Designing a minibinder against a plant B-like cyclin

The surface covered by the binder lies on a B-like cyclin from Pentapetalae. It combines a set of helices, bearing both hydrophobic and charged side chains, with an adjoining loop rich in aromatic and aliphatic residues. The binder is a helical protein of 77 residues.

Target sequence: MAANFWTSSHYKQLLDQEEVDMVHPLDKEKGITLEDFKIIKTQMTIYIGILAQQVKVRQRVVATAVAYMRRVYTRKSMSEYDPRLAAPTCLYLASKAEESTVQARVISFYIKKLYSDEKYRYEIKEIFEMEVKILEALNFYLVVFHPYRSLPQ

Starting binder: DLEELYRQVKIFEMILYNAIKTKLSKKEGYLDKLKKAMEKTFNKIDKKLKDKNIEKYKIMQKVKKILFKRLYSIKNQ

Here is the predicted structure of the unmutated complex.
Amino acid sequence: MAANFWTSSHYKQLLDQEEVDMVHPLDKEKGITLEDFKIIKTQMTIYIGILAQQVKVRQRVVATAVAYMRRVYTRKSMSEYDPRLAAPTCLYLASKAEESTVQARVISFYIKKLYSDEKYRYEIKEIFEMEVKILEALNFYLVVFHPYRSLPQ
Amino acid sequence: DLEELYRQVKIFEMILYNAIKTKLSKKEGYLDKLKKAMEKTFNKIDKKLKDKNIEKYKIMQKVKKILFKRLYSIKNQ
């Protein structure tokens, strides 16, 4: 009961929503509108969910990965952090942070399966490079509070 | 609180382990930013433990020493 608003994800979620409404200047220069930005983040969330289903991680890992993705784009551009690579990398990083580690080669395999177009081919090395960028963007702070999901008995 | 700080220390260990394996940590400024984040976290732990639990404080000083030794080892590769 005490401090539930301030220690829960609800307070942080409200702040994240405000930050999400801002398009990075570099993305604005490329013609990305606020609506495009919101659509792309929704597509990233769906993409993370699809990958998570394939690699068989818990919903907690998905929620953490989405939280990382949202935090990255409060300060960083999609031009610098390609959504197609950042989304699976957030999932990879979240799996390790939640102690449900998925191997990078497994994630790379499912990326290739979902993106058969040669233009968007990603190797394990590129996942590791994006991981470094995401860690920097998150200031290496990966602890995420999960919402209360318990129901009264 | 202390539990969140302990989780973050475990995350630093994971980050350092992966940096050793991937060798991608040589990006300019990356390890300095990581160092700053680690210092911040351990400073908070130190403040909470030093006057309240000397035994855990001493343990966390050993953990701190180990993790910073790993960080510097990566920088010297």
């Amino acid at each position: 009961m005490a401090a539930n608003f301030w220690t829960s994800s609800h307070y942080k979620q409200l702040l994240d929503q405000e930050e999400v409404d801002m398009v990075h200047p570099l993305d604005k220069e490329k013609g990305i509108t606020l609506e495009d930005f919101k659509i792309i983040k929704t597509q990233m969330t769906i993409y993370i969910g699809i990958l998570a289903q394939q690699v068989k991680v818990r919903q907690r890992v998905v929620a953490t990965a989405v939280a990382y993705m949202r935090r990255v784009y409060t300060r960083k551009s999609m031009s610098e952090y390609d959504p197609r690579l950042a989304a699976p990398t957030c999932l990879y990083l979240a799996s390790k942070a939640e102690e449900s580690t998925v191997q990078a080669r497994v994630i790379s395999f499912y990326i290739k399966k979902l993106y058969s177009d040669e233009k968007y081919r990603y190797e394990i090395k590129e996942i590791f490079e994006m991981e470094v960028k995401i860690l920097e963007a998150l200031n290496f702070y990966l602890v995420v509070f999960h919402p209360y999901r318990s129901l009264p008995q | 609180d202390l539990e969140e700080l302990y989780r973050q220390v475990k995350i630093f260990e994971m980050i350092l382990y992966n940096a050793i394996k991937t060798k991608l940590s040589k990006k300019e400024g990356y390890l300095d930013k990581l160092k700053k984040a680690m210092e911040k976290t351990f400073n908070k732990i130190d403040k909470k433990l030093k006057d309240k639990n000397i035994e855990k404080y001493k343990i966390m000083q050993k953990v701190k020493k180990i993790l910073f030794k790993r960080l510097y080892s990566i920088k010297n590769q």

The binder's first helix runs past target Lys96 and Glu98 and along the loop from Phe140 to Phe145. Its connecting loop and second helix cover target Phe128, Val132, Glu136 and Phe140. All structures and outcomes here are predictions, with no measured affinities behind them. Each round changes the template, the best binder so far, and is compared with it.

The first round changes phenylalanine 12 to valine, and predicted affinity is much lower. In the first helix, Phe12 only grazes target Phe140 and Tyr141, yet the variant has no reliable binding position. Such light contact hardly explains the loss, so the ring may support the binder's own packing.

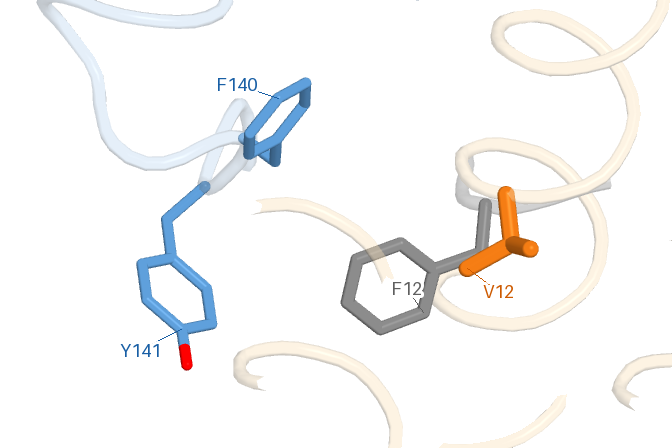
Phenylalanine 12 to valine, overlaid on the template's pose near target Phe140 and Tyr141, with the old side chain gray, the new one orange and target residues blue. Each close-up shows one of several predicted models, with close polar atoms joined by dashes; only those that persist from model to model count as bonds in the text.

Changing isoleucine 15 to tyrosine is expected to reduce affinity sharply. This first-helix isoleucine rests against target Leu135 and Phe140, whereas the variant cannot be placed with confidence. A long ring with a polar tip probably fits this hydrophobic spot poorly.

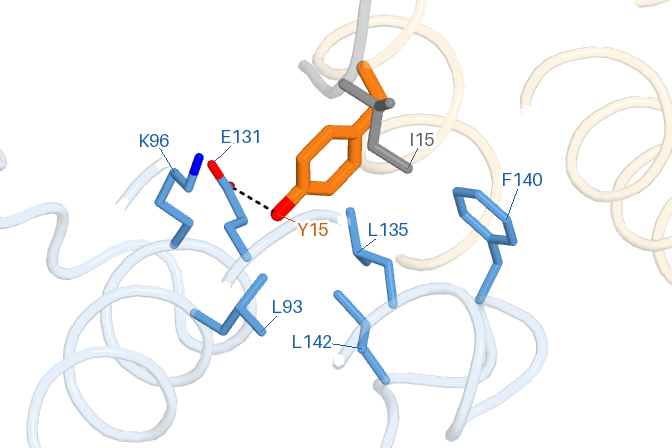
Isoleucine 15 to tyrosine, among target residues including Lys96, Leu135 and Phe140.

With glutamate 55 to lysine, predicted affinity is much higher. Neither residue, in the third helix, keeps a steady contact with the target, so contacts do not explain the gain. Reversing the charge might alter the binder's internal or long-range electrostatics. Lys55 enters the template.

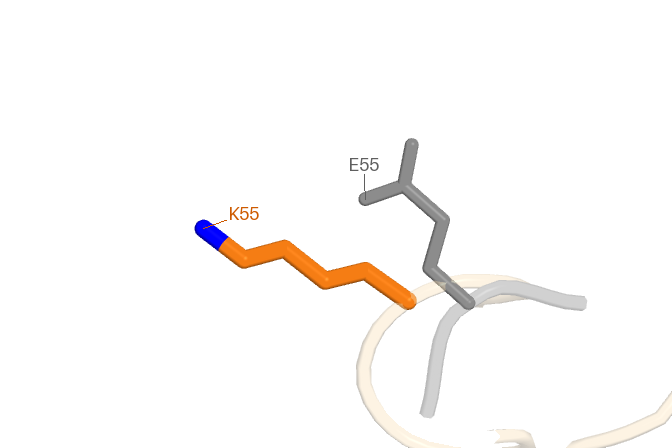
Glutamate 55 to lysine, with no target residue near enough to show.

Next come glutamine 8 to glutamate and methionine 14 to asparagine, which together are expected to reduce affinity greatly. Both lie in the first helix. Gln8 hydrogen-bonds to the backbone of target Phe140 and Leu142 and lies against Tyr141 and Val143, while Met14 leans on target Lys96. No dependable complex emerges, and this round cannot divide the blame.

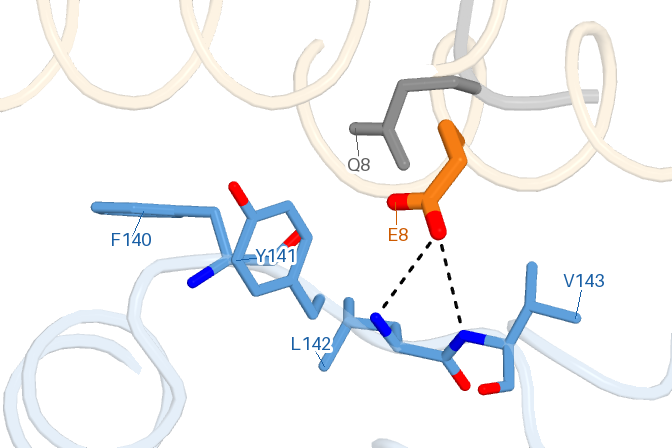
Glutamine 8 to glutamate, beside the target loop from Phe140 to Val143.

Leucine 34 to phenylalanine, in the second helix, gives a far lower predicted affinity. Both side chains touch target Phe140, but binder Leu24 loses its contact with target Phe128. The bulkier ring may disturb how the binder sits.

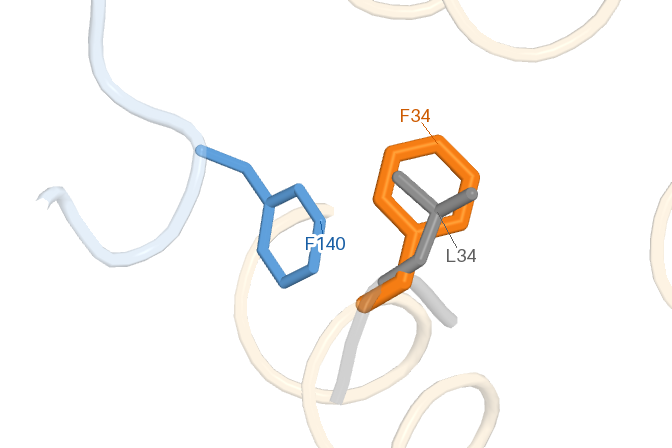
Leucine 34 to phenylalanine, next to target Phe140.

Glutamine 8 to glutamate, now alone, is expected to reduce affinity steeply. The backbone hydrogen bonds vanish, leaving only contact with target Val143. The binder shifts, and its Ile11 lets go of that valine. Glutamine's amide can donate hydrogen bonds and a charged glutamate cannot, which likely accounts for the loss.

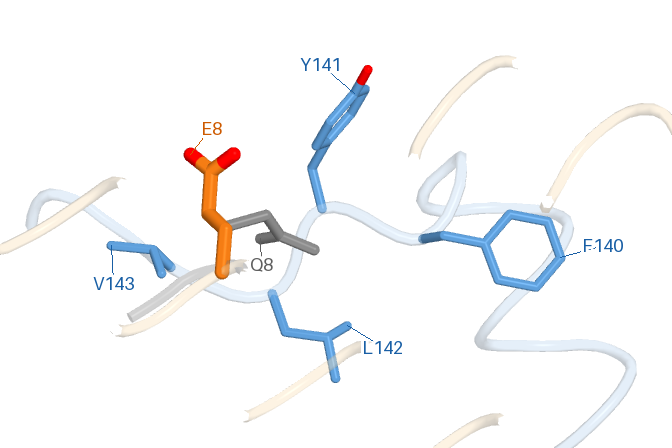
Glutamine 8 to glutamate, with target Phe140, Tyr141, Leu142 and Val143.

When phenylalanine 12 to glutamate accompanies threonine 41 to tyrosine, predicted affinity is much lower. In the template, Phe12 brushes target Phe140 and second-helix Thr41 has no lasting target contact. The variant's placement is uncertain, and either the lost ring or the added bulk could be responsible.

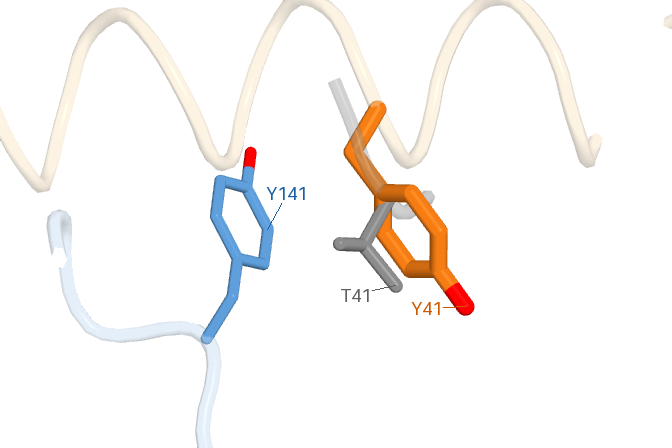
Threonine 41 to tyrosine, overlaid on the template's pose near target Tyr141.

The combination of asparagine 18 to serine, leucine 24 to phenylalanine and tyrosine 30 to phenylalanine is expected to enhance affinity. First-helix Ser18 hydrogen-bonds to target Lys96, which the asparagine only skimmed. Loop residue 24 moves from target Phe128 and Glu129 to Glu131 and Val132. In the second helix, Phe30 keeps the tyrosine's contacts with target Val132, Glu136 and Phe140 and adds Leu135. Binder Lys27 also gains contact with Val132. Fuller hydrophobic packing and the new hydrogen bond may both help, and all three changes are carried forward.

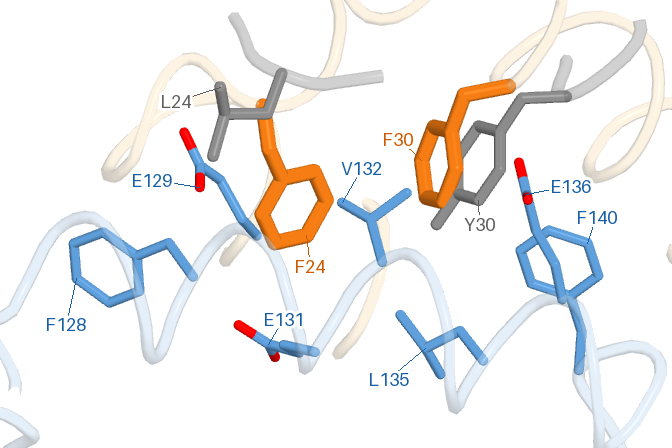
Tyrosine 30 to phenylalanine and leucine 24 to phenylalanine, near target Phe128, Glu131, Val132, Leu135, Glu136 and Phe140.

For arginine 7 to glutamate, predicted affinity is lower. The first-helix arginine forms a salt bridge with target Glu98, hydrogen-bonds to the Val144 backbone and touches Val143. Glutamate retains only the Val143 contact. Losing the polar interactions apparently outweighs any relief of repulsion from nearby target Arg60.

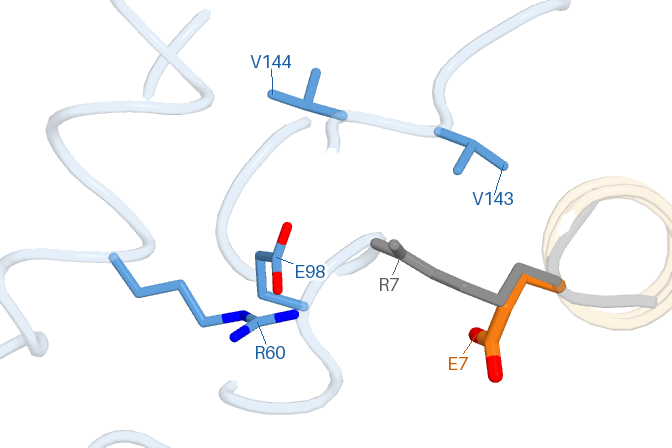
Arginine 7 to glutamate, with target Arg60, Glu98, Val143 and Val144.

Pairing threonine 22 to asparagine with serine 25 to glycine is expected to enhance affinity. Residue 22, late in the first helix, touches target Phe128 before and after, and loop residue 25 has no steady target contact in either form. The contacts offer no explanation, though asparagine and glycine often suit turns. Both join the template.

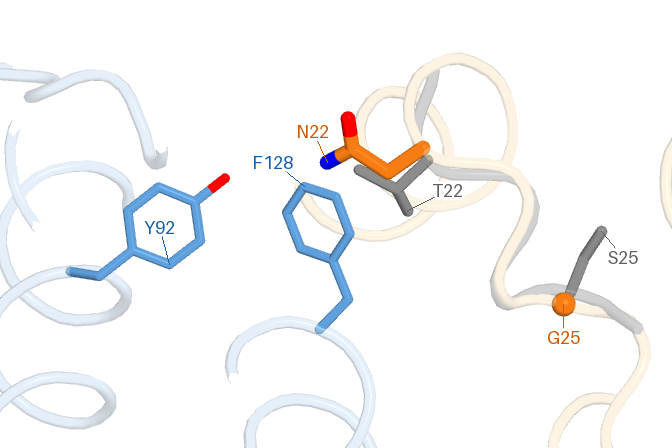
Threonine 22 to asparagine and serine 25 to glycine, near target Tyr92 and Phe128.

Leucine 5 to glutamine leaves predicted affinity about the same. Neither side chain at this first-helix position engages the target steadily, and the template keeps leucine.

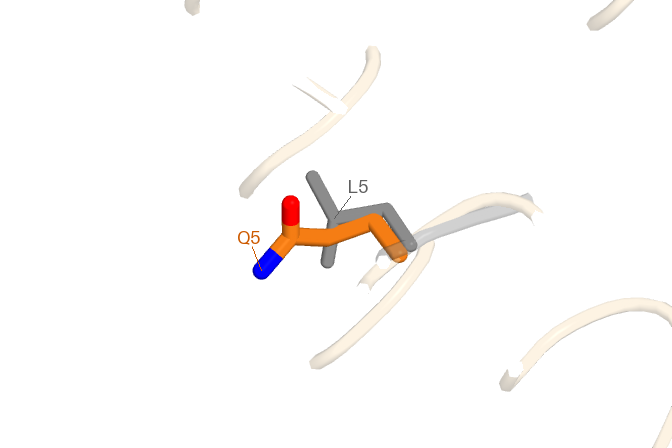
Leucine 5 to glutamine, with no target residue within drawing range.

The next round combines arginine 7 to glutamate, alanine 37 to arginine and lysine 47 to glutamate, and predicted affinity is far lower. The salt bridge to target Glu98 disappears again. Second-helix Arg37 keeps alanine's contact with target Phe140 and adds packing and a hydrogen bond with Tyr141, while residue 47 stays off the interface. However, binder Glu4 loses its hydrogen bond to Tyr141, and Gln8 loses its hold on Tyr141 and the Leu142 backbone. The long arginine may be displacing these partners, though its effect is not isolated.

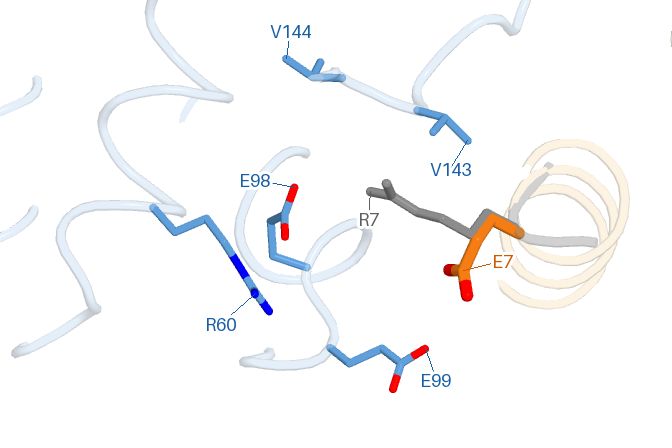
Arginine 7 to glutamate, near target Arg60, Glu98, Glu99, Val143 and Val144.

Together, glutamate 4 to isoleucine, glutamine 8 to phenylalanine and leucine 34 to methionine are expected to reduce affinity greatly. First-helix residue 4 still touches target Phe145 but loses its packing and hydrogen bond with Tyr141. Phe8 lies against target Tyr141 and Val143 without the backbone hydrogen bonds, and Met34 preserves contact with target Phe140. Hydrophobic contact seems a poor substitute for hydrogen bonding along this loop.

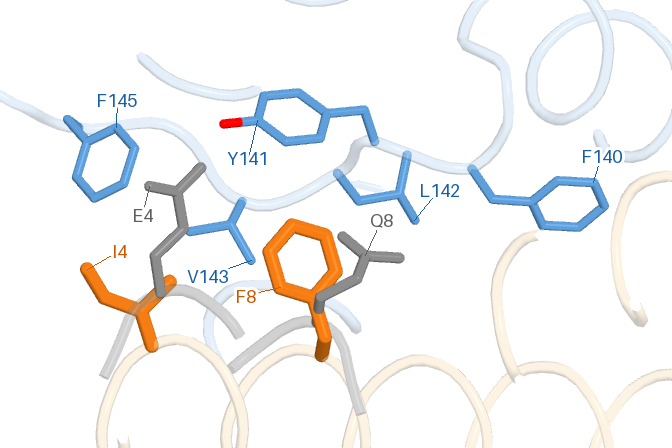
Glutamine 8 to phenylalanine and glutamate 4 to isoleucine, beside target Phe140 to Val143 and Phe145.

Glutamine 8 to valine with leucine 34 to proline yields a much lower predicted affinity. No trustworthy binding position is found. Valine cannot reproduce glutamine's hydrogen bonds, and proline may break the second helix where it meets target Phe140.

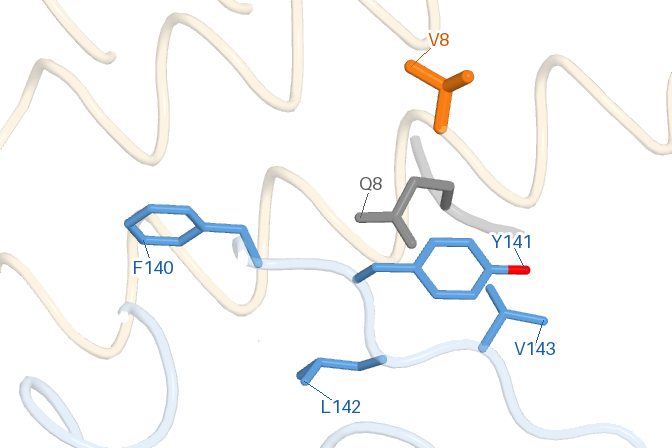
Glutamine 8 to valine, overlaid on the template's pose by target Phe140 to Val143.

With arginine 7 to proline, phenylalanine 12 to leucine and isoleucine 15 to leucine, predicted affinity is far lower. Pro7 loses the salt bridge and scarcely reaches target Val143, although binder Ile11 gains contact there. The leucines keep their predecessors' contacts, but binder Lys27 loses its salt bridge to target Glu136 and Phe30 also parts from that residue. A helix distorted by proline is one possible cause.

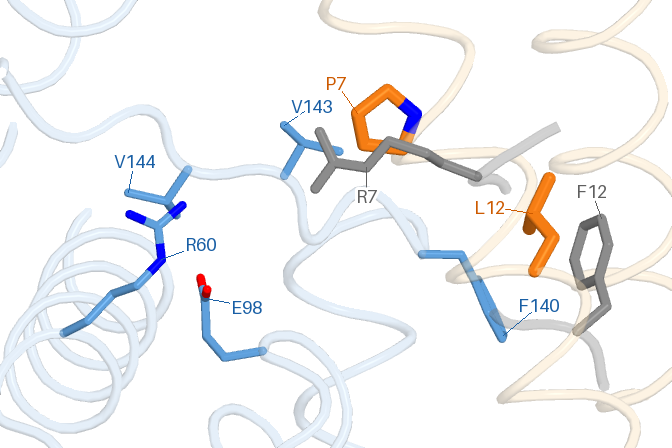
Arginine 7 to proline and phenylalanine 12 to leucine, with target Arg60, Glu98, Phe140, Val143 and Val144.

Combining asparagine 22 to serine, phenylalanine 30 to tyrosine and leucine 34 to phenylalanine is expected to reduce affinity sharply. Ser22 leaves target Phe128, Tyr30 trades contact with target Leu135 for a hydrogen bond to the Val132 backbone, and Phe34 stays on target Phe140. Binder Glu4 and Ser18 lose their hydrogen bonds, and Ile11 loses contact with target Ala97. Phe34 is a suspect, given its earlier result alone.

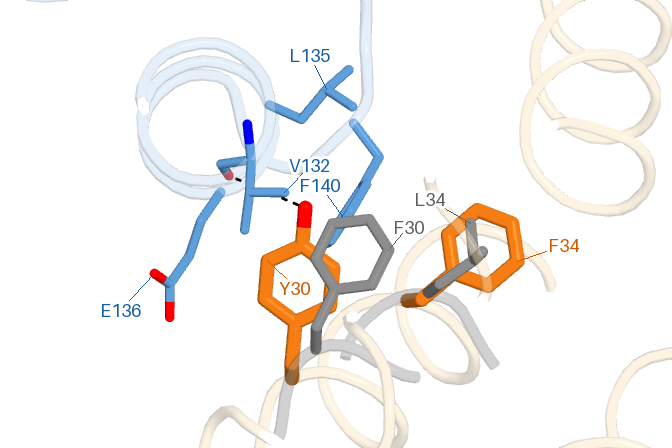
Phenylalanine 30 to tyrosine and leucine 34 to phenylalanine, with target Val132, Leu135, Glu136 and Phe140.

After glutamate 4 to isoleucine, glutamine 8 to phenylalanine and lysine 33 to tyrosine, predicted affinity is much lower. The changes remove the side chains that hydrogen-bond to the target loop and replace a second-helix lysine lying against target Glu136 and Phe140. The variant has no convincing placement, so individual effects remain unclear.

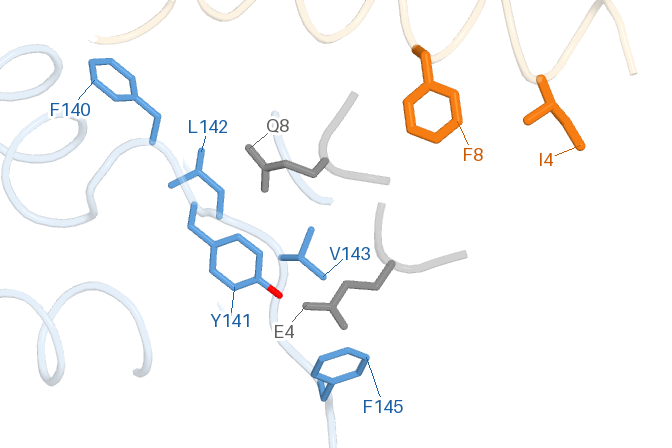
Glutamine 8 to phenylalanine and glutamate 4 to isoleucine, overlaid on the template's pose beside target Phe140 to Val143 and Phe145.

Changing phenylalanine 12 to tyrosine, lysine 33 to serine and alanine 37 to serine leaves predicted affinity roughly unchanged. Tyr12 still grazes target Phe140, and both serines touch it, although residue 33 loses contact with target Glu136. Keeping a ring at 12 and a small residue at 37 may explain the tolerance. The template stays as it is.

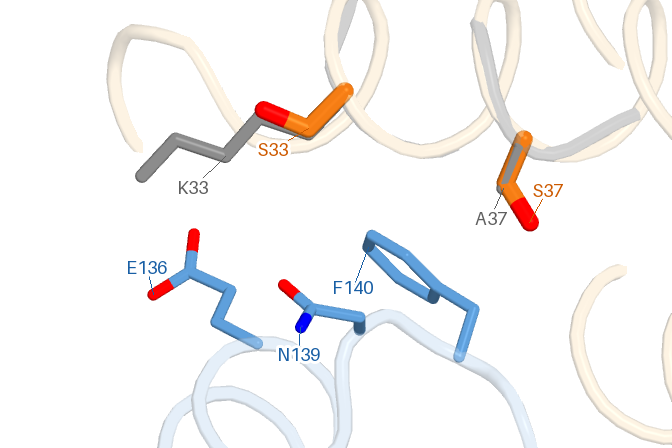
Lysine 33 to serine and alanine 37 to serine, near target Glu136, Asn139 and Phe140.

The best design carries Ser18, Asn22, Phe24, Gly25, Phe30 and Lys55. Its interface is confidently modelled, and its predicted affinity is much higher than the starting binder's.

Final binder: DLEELYRQVKIFEMILYSAIKNKFGKKEGFLDKLKKAMEKTFNKIDKKLKDKNIKKYKIMQKVKKILFKRLYSIKNQ

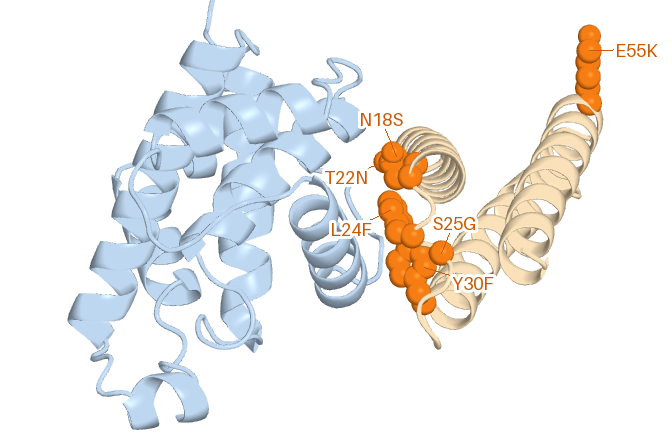
The final complex, with the target pale blue, the binder pale orange and side chains that differ from the start as orange spheres.

For this target, the predictions favor a first helix that makes specific polar contacts: binder Gln8 with the backbone of the target loop and Arg7 with target Glu98. Binder Glu4 and Ser18 add hydrogen bonds to target Tyr141 and Lys96, though neither is tested alone. Around target Val132, Leu135 and Phe140, the predictions favor well-fitted hydrophobic residues, with Ile15 and Leu34 beside the jointly introduced Phe24 and Phe30. They also favor an aromatic ring at binder position 12, probably a small residue at 37, and lysine at 55, away from the interface. They argue against acidic residues at binder positions 7 and 8, tyrosine at 15 and phenylalanine at 34. Less directly, they warn against hydrophobic replacements for Gln8 and prolines in the contacting helices.